# Nanobody design against a Tsi6 domain-containing protein

The target was a Tsi6 domain-containing protein from an unclassified Ideonella.

Target sequence (possibly a single domain): MTHPSPIPQALTRCLELLQTHPHSQPLQSCKAQLEYLQELVDGRRQDAQRLNEIILGVYAAREFEALDMGFAEMLYAVEDVVKTLKA

Starting nanobody, numbered sequentially along the chain: DVQLVESGGGLVQAGGSLRVSCAASGRTSSLYSIGWFRQAPGKEREFVAAINLIDGSTYYADSVKGRFTISRDSAKNTVYLQMNSLKPEDTAVYYCAAIDLFSFSDYDDEGSYDYWGQGTQVTVSS

Co-folded model of the target and the binder:
Amino acid sequence: MTHPSPIPQALTRCLELLQTHPHSQPLQSCKAQLEYLQELVDGRRQDAQRLNEIILGVYAAREFEALDMGFAEMLYAVEDVVKTLKA
Amino acid sequence: DVQLVESGGGLVQAGGSLRVSCAASGRTSSLYSIGWFRQAPGKEREFVAAINLIDGSTYYADSVKGRFTISRDSAKNTVYLQMNSLKPEDTAVYYCAAIDLFSFSDYDDEGSYDYWGQGTQVTVSS
């Protein structure tokens, strides 16, 4: 298997974590941000205004490094994609 | 982009009931939570109730638990606050507020709320 794209990889993990933490505000927010990014990259959404509002890296550092470092690393990888989309 | 409009405020006698509504318009799919705050004259604005639009969970200030019920319609565009057993100390301007999906949030922290309505007056007479 080749390396998966960061956005769908992170979204899959986020949904798994939500199965055990369904009321987690950090996970619900990350899901919404990842879905926005996936739609934007897939061409199903045209409005890029919210790219400047993405805070997945802040969530990774503040919420997930202590709880699930693997998910935190996926979110950092997505932040690298976001930087490319802004450029 | 998101507008919130309260309605249903008015004058009611102590012990009575009143239902206020918050109609959301614009990019409402971007909302995480809608809540109610109130501000009595000379007092700081305080949290009343909130509903999580993702999973339907509800949260209440201790002062209103058992008397107030927050709910939403099936379209999630309108949120209601049913206020029962009203007391004179419930007299206030009631504000609808919303938290964006991309924000950090605490339901009872007004600083977490990104969008605010203009308020509706509720007056409870003795």

All structures and binding effects here were predicted by computation, and none was measured.

Trial 1. The nanobody received S57D in CDR2 and D100H in CDR3. S57 had hydrogen-bonded to target H23, while D100 had formed a salt bridge with target R50, close to the like-charged E53. Predicted affinity went down sharply from the starting design, and no reliable bound structure emerged. Losing the negative charge beside R50 was a plausible cause, but the two mutations could not be separated.

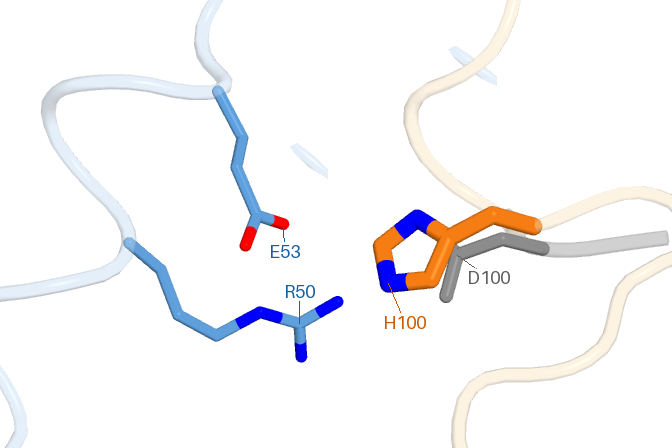
D100H near target R50 and E53, with the old side chain in gray, the new one in orange and target residues in blue. The close-ups each come from a single predicted structure, whose polar contacts are dashed; only those that persist from model to model count as bonds in the text.

Trial 2. D100Q alone replaced the nanobody's salt-bridge partner for target R50 with a neutral amide. Versus the starting design, the variant was probably a far weaker binder, and it could not be placed on the target with confidence. Glutamine can hydrogen-bond but carries no charge, which suggested that the attraction to R50 outweighed any repulsion from target E53. The longer side chain may also have fitted poorly.

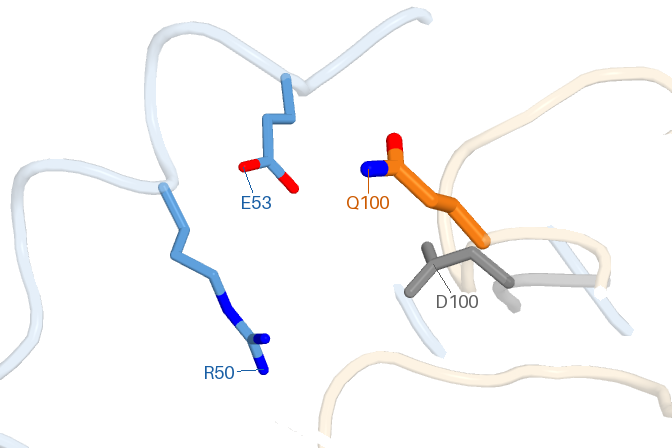
D100Q with target R50 and E53.

Trial 3. Y32F in CDR1 was combined with D100S. Nanobody Y32 had rested against target Q25 and Q28 and hydrogen-bonded to Q28, and D100 had paired with R50. Next to the starting design, the variant was predicted to bind much worse. Its position on the target was uncertain. The mutations removed both the tyrosine hydroxyl and the aspartate charge, and given trial 2, the change at 100 may have been enough to explain the loss.

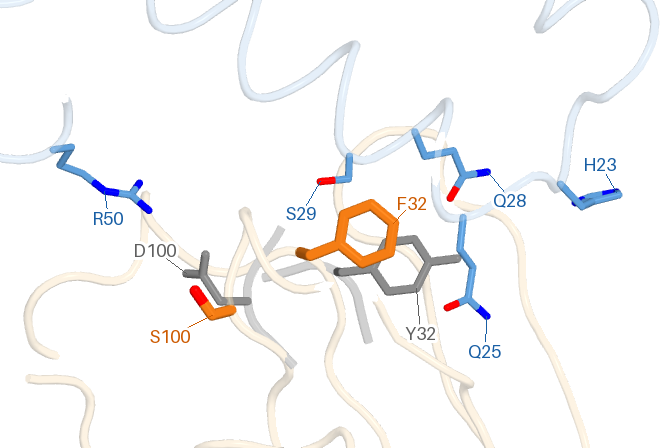
Y32F and D100S with target H23, Q25, Q28, S29 and R50.

Trial 4. The mutations were S30D in CDR1 and L101Y in CDR3. Nanobody S30 had only grazed target R50, whereas L101 had lain against A32 and made a backbone hydrogen bond to S29, both in a target helix. Binding probably deteriorated greatly, and no dependable model of the complex resulted. A tyrosine ring may have been too bulky so close to the helix, although S30D could also have been responsible.

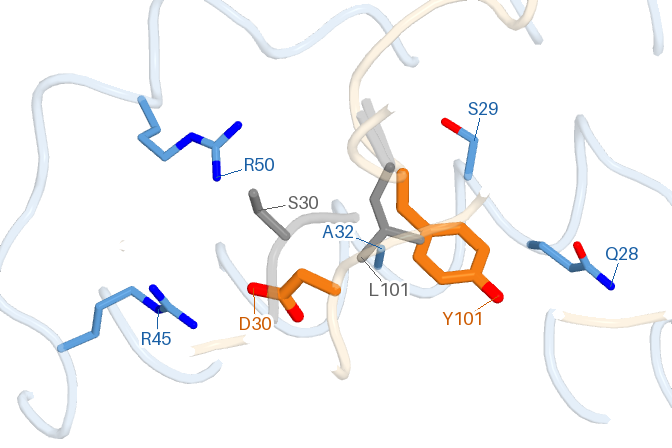
L101Y and S30D with target Q28, S29, A32, R45 and R50.

Trial 5. I54N in CDR2 was tried with D100Q and F104I in CDR3. Nanobody I54 had touched target Q28, D100 had paired with R50, and F104 had covered a hydrophobic patch of I55, V58 and Y59. Predicted affinity fell far below that of the starting design, with no credible binding arrangement. Because D100Q had caused a large drop by itself, this trial said little about the other two mutations.

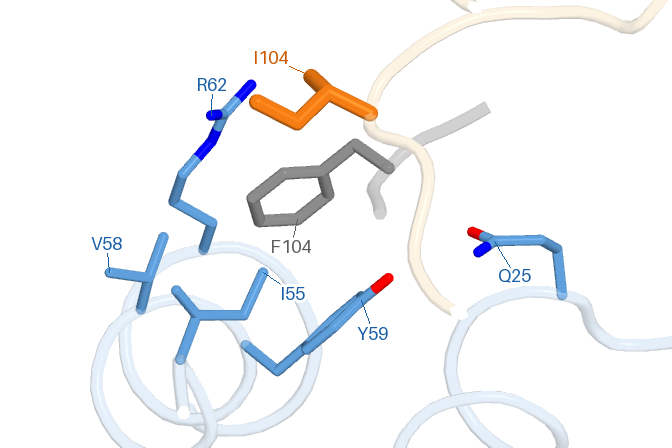
F104I, with the variant laid onto the earlier design's pose, beside target Q25, I55, V58, Y59 and R62.

Trial 6. F102Y added a hydroxyl to a CDR3 ring that had nestled among target A32, Q33, Y36, R50, E53 and I54. Versus the starting design, the variant was probably a much weaker binder. No trustworthy complex was obtained. The pocket may have offered neither room nor a hydrogen-bonding partner for the hydroxyl, and burying an unpaired polar group is costly.

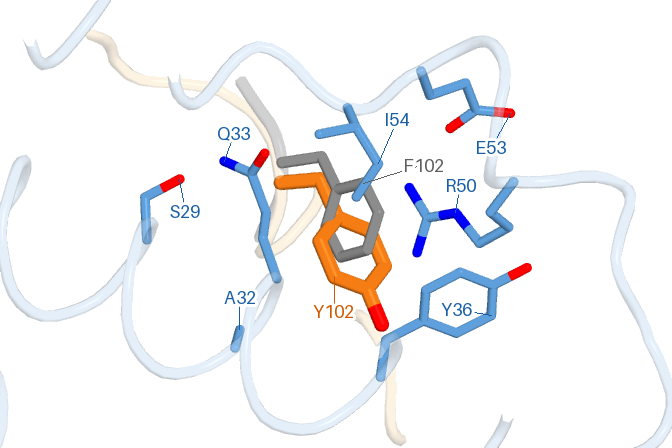
F102Y, with the variant laid onto the earlier design's pose, among target S29, A32, Q33, Y36, R50, E53 and I54.

Trial 7. F102L put a smaller, branched hydrophobic side chain in place of the same nanobody ring, between target residues including A32, Y36 and I54. Next to the starting design, it was predicted to bind far worse, and its placement was unresolved. Hydrophobicity alone did not appear sufficient. Together with trial 6, this suggested a pocket closely matched to the size and flat shape of phenylalanine.

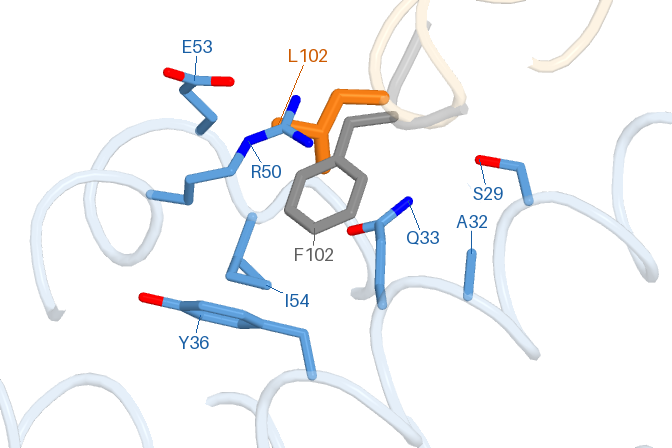
F102L, with the variant laid onto the earlier design's pose, among target S29, A32, Q33, Y36, R50, E53 and I54.

Trial 8. The nanobody received S30F, S57D and D100E. S30 had brushed target R50, S57 had hydrogen-bonded to H23, and D100 had made the salt bridge to R50. Binding probably deteriorated severely, again without a convincing bound structure. Keeping a negative charge at 100 was thus not enough in this combination. Glutamate's extra length may have misplaced that charge, but either of the other mutations could have caused the drop.

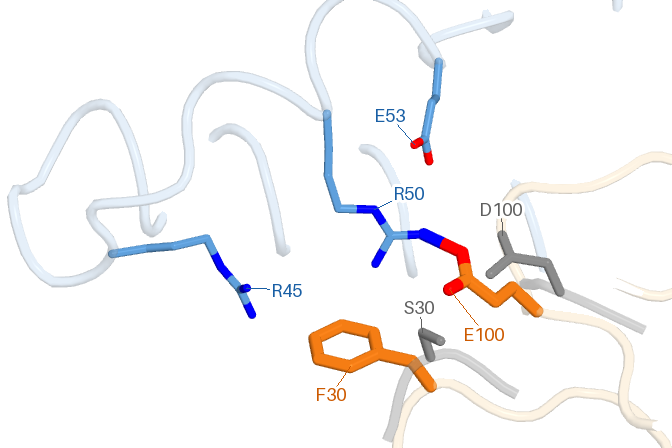
D100E and S30F with target R45, R50 and E53.

Trial 9. Y32N and F104I replaced two aromatic residues of the nanobody. Y32 had leaned on target Q25 and Q28, with a hydrogen bond to Q28, and F104 had lain over I55, V58 and Y59. Predicted affinity went up, and the variant replaced the starting design as the best design so far. N32 kept a hydrogen bond to Q28, I104 covered the same patch, and nanobody S105 gained a hydrogen bond to target Q25. Smaller side chains may have let CDR3 settle closer to Q25, though neither mutation could be credited alone.

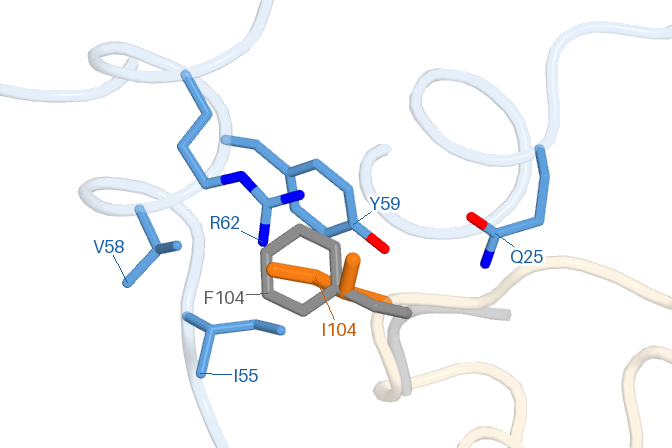
F104I with target Q25, I55, V58, Y59 and R62.

Trial 10. L101P, I104M and Y107T were made together in CDR3. Nanobody L101 had contacted target A32 and bonded through its backbone to S29, I104 had covered I55, V58 and Y59, and Y107 had skimmed Q25 and Q28. Versus the best design so far, the variant was probably the weaker binder. P101 kept leucine's contacts, M104 additionally reached target R62, and T107 only grazed Q25. However, nanobody F102 lost contact with target A32. The rigid proline may have shifted its neighbor, although the trial did not isolate it.

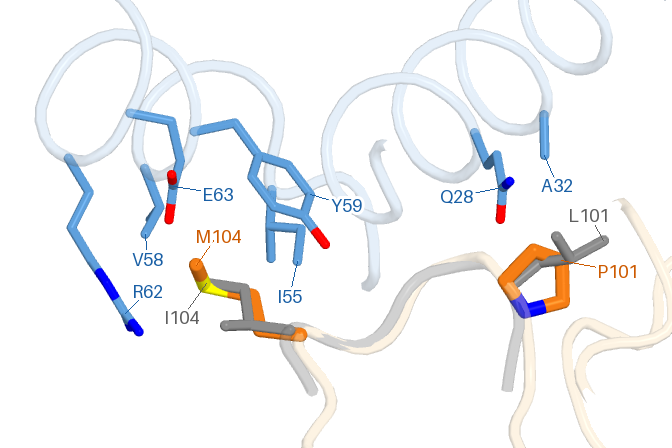
I104M and L101P with target Q28, A32, I55, V58, Y59, R62 and E63.

Trial 11. D55E in CDR2 was paired with L101P. Nanobody D55 had sat against target H23 and hydrogen-bonded to both H23 and Q28, while L101 had contacted S29 and A32. Next to the best design so far, the variant was predicted to bind much worse, and no reliable complex was found. A longer acid may have overshot the partners that aspartate reached, and proline may have added strain in CDR3.

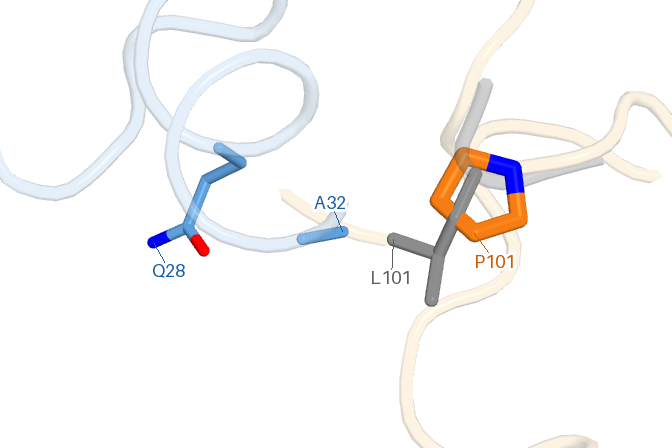
L101P with target Q28 and A32.

Trial 12. The mutations were I54N, L101Q and I104M. Nanobody I54 had rested on target Q28, L101 had contacted S29 and A32, and I104 had covered I55, V58 and Y59. Binding probably improved, and this variant became the best design so far. N54 stayed against Q28 and added a hydrogen bond to it, Q101 preserved leucine's contacts, and M104 touched I55 and Y59 but not V58. Nanobody F102 gained a backbone hydrogen bond to target Q33. The flexible glutamine and methionine may have helped CDR3 seat itself, but the individual contributions were unknown.

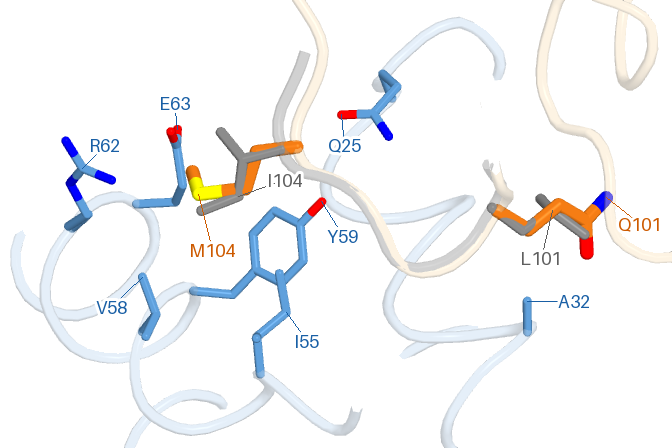
I104M and L101Q with target Q25, A32, I55, V58, Y59, R62 and E63.

Trial 13. Q101P was tested alone, at the nanobody residue that lay against target A32 and made a backbone hydrogen bond to S29. Predicted affinity went down steeply from the best design so far. P101 retained those contacts, but nanobody F102 lost its contact with A32 and its backbone bond to Q33, and nanobody R27 came away from target R50. Proline restricts backbone geometry, so it probably disturbed the surrounding loop, consistent with trials 10 and 11.

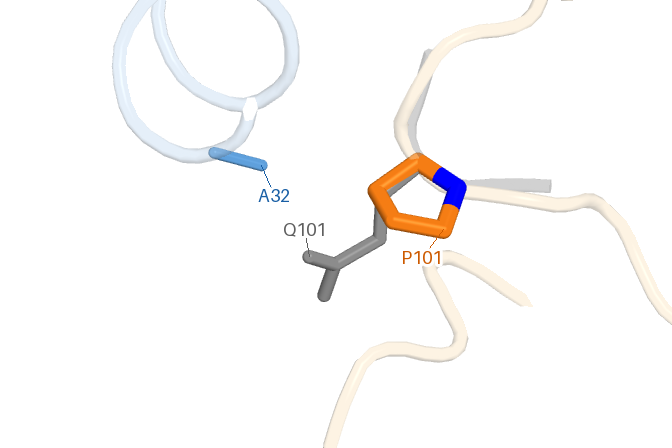
Q101P with target A32.

Trial 14. N54I restored the original CDR2 residue, replacing an asparagine that had touched and hydrogen-bonded to target Q28. Versus the best design so far, the variant was probably the stronger binder, and it was carried forward. I54 lay against Q28 without the hydrogen bond, so the contacts did not readily explain the gain. With nanobody N32, N52 and D55 available as polar partners for Q28, nonpolar cover may have been more useful. The result also suggested that the gain in trial 12 came from its CDR3 mutations.

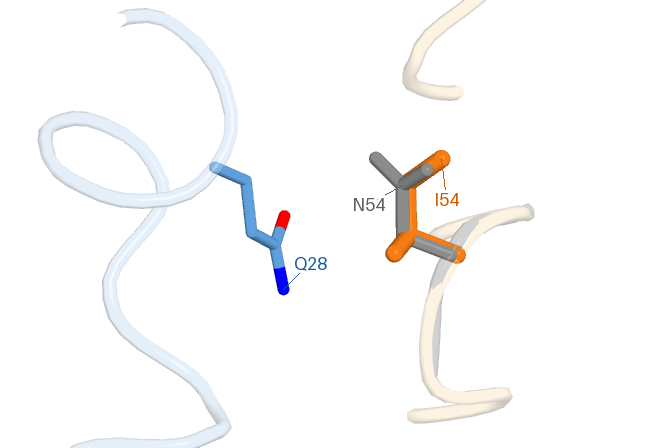
N54I with target Q28.

Trial 15. N52D in CDR2 and S103D in CDR3 each introduced a negative charge. Nanobody N52 had hydrogen-bonded to target Q28, and the backbone of S103 had bonded to Q25 and Y59. Next to the best design so far, the variant was predicted to bind far worse, with no well-defined placement. Those partners are all uncharged and would do little to offset the cost of burying an acid, though which mutation mattered was unclear.

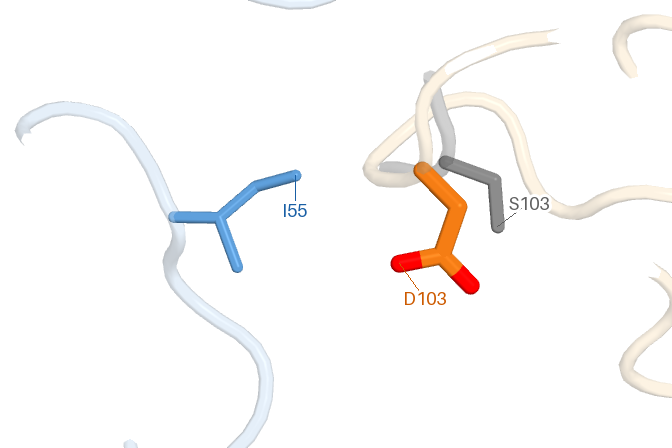
S103D with target I55.

Trial 16. I34M in CDR1 was combined with D55E and Q101P. Nanobody I34 had made no consistent contact with the target, D55 had bonded to H23 and Q28, and Q101 had contacted S29 and A32. Binding probably deteriorated greatly, and the complex could not be modelled with confidence. Q101P alone had produced a large loss, so the effects of the other two mutations remained open.

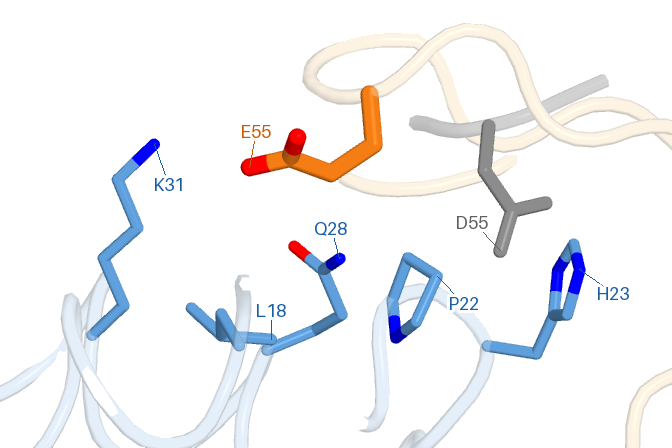
D55E with target L18, P22, H23, Q28 and K31.

Trial 17. F102N put a small polar amide in place of the nanobody ring enclosed by target A32, Q33, Y36, R50, E53 and I54. Predicted affinity dropped far below that of the best design so far, and no credible bound structure remained. Asparagine probably left much of the pocket empty, in keeping with the close shape preference suggested by tyrosine and leucine.

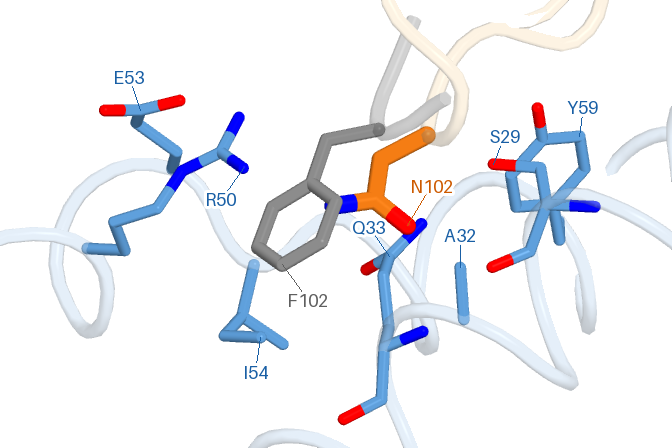
F102N, with the variant laid onto the earlier design's pose, among target S29, A32, Q33, R50, E53, I54 and Y59.

The best design overall came from trial 14 and differed from the start by Y32N, L101Q and F104M. It was predicted to bind far better than the starting nanobody, with moderate confidence in the modelled interface.

Final sequence: DVQLVESGGGLVQAGGSLRVSCAASGRTSSLNSIGWFRQAPGKEREFVAAINLIDGSTYYADSVKGRFTISRDSAKNTVYLQMNSLKPEDTAVYYCAAIDQFSMSDYDDEGSYDYWGQGTQVTVSS

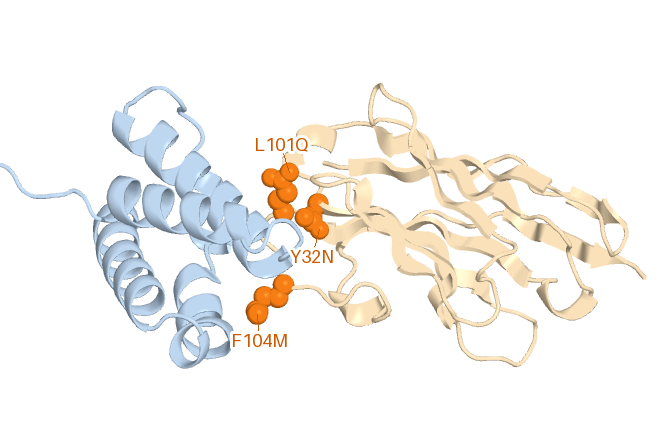
The whole final complex, with the target in pale blue, the nanobody in pale orange and the side chains that differ from the start as orange spheres.

The predictions favored an interface anchored by CDR3. Its clearest requirements were phenylalanine at nanobody position 102, in the pocket around target A32, Y36 and I54, and aspartate at 100, paired with target R50. Glutamine suited 101, beside target S29 and A32, and methionine suited 104, where it finally touched target I55, Y59, R62 and E63, although both arrived with other mutations. The serines at 103 and 105 supplied hydrogen bonds to target Q25, and 103 also to Y59. Around target H23 and Q28, the favored arrangement was the short polar side chains of nanobody N32, N52, D55 and S57, with nonpolar isoleucine at 54.

The predictions argued most directly against replacing F102, neutralizing D100 or placing proline at 101. New acids at nanobody positions 30, 52, 57 and 103, and a longer acid at 55, appeared only in combinations predicted to bind poorly, so the case against them was less certain.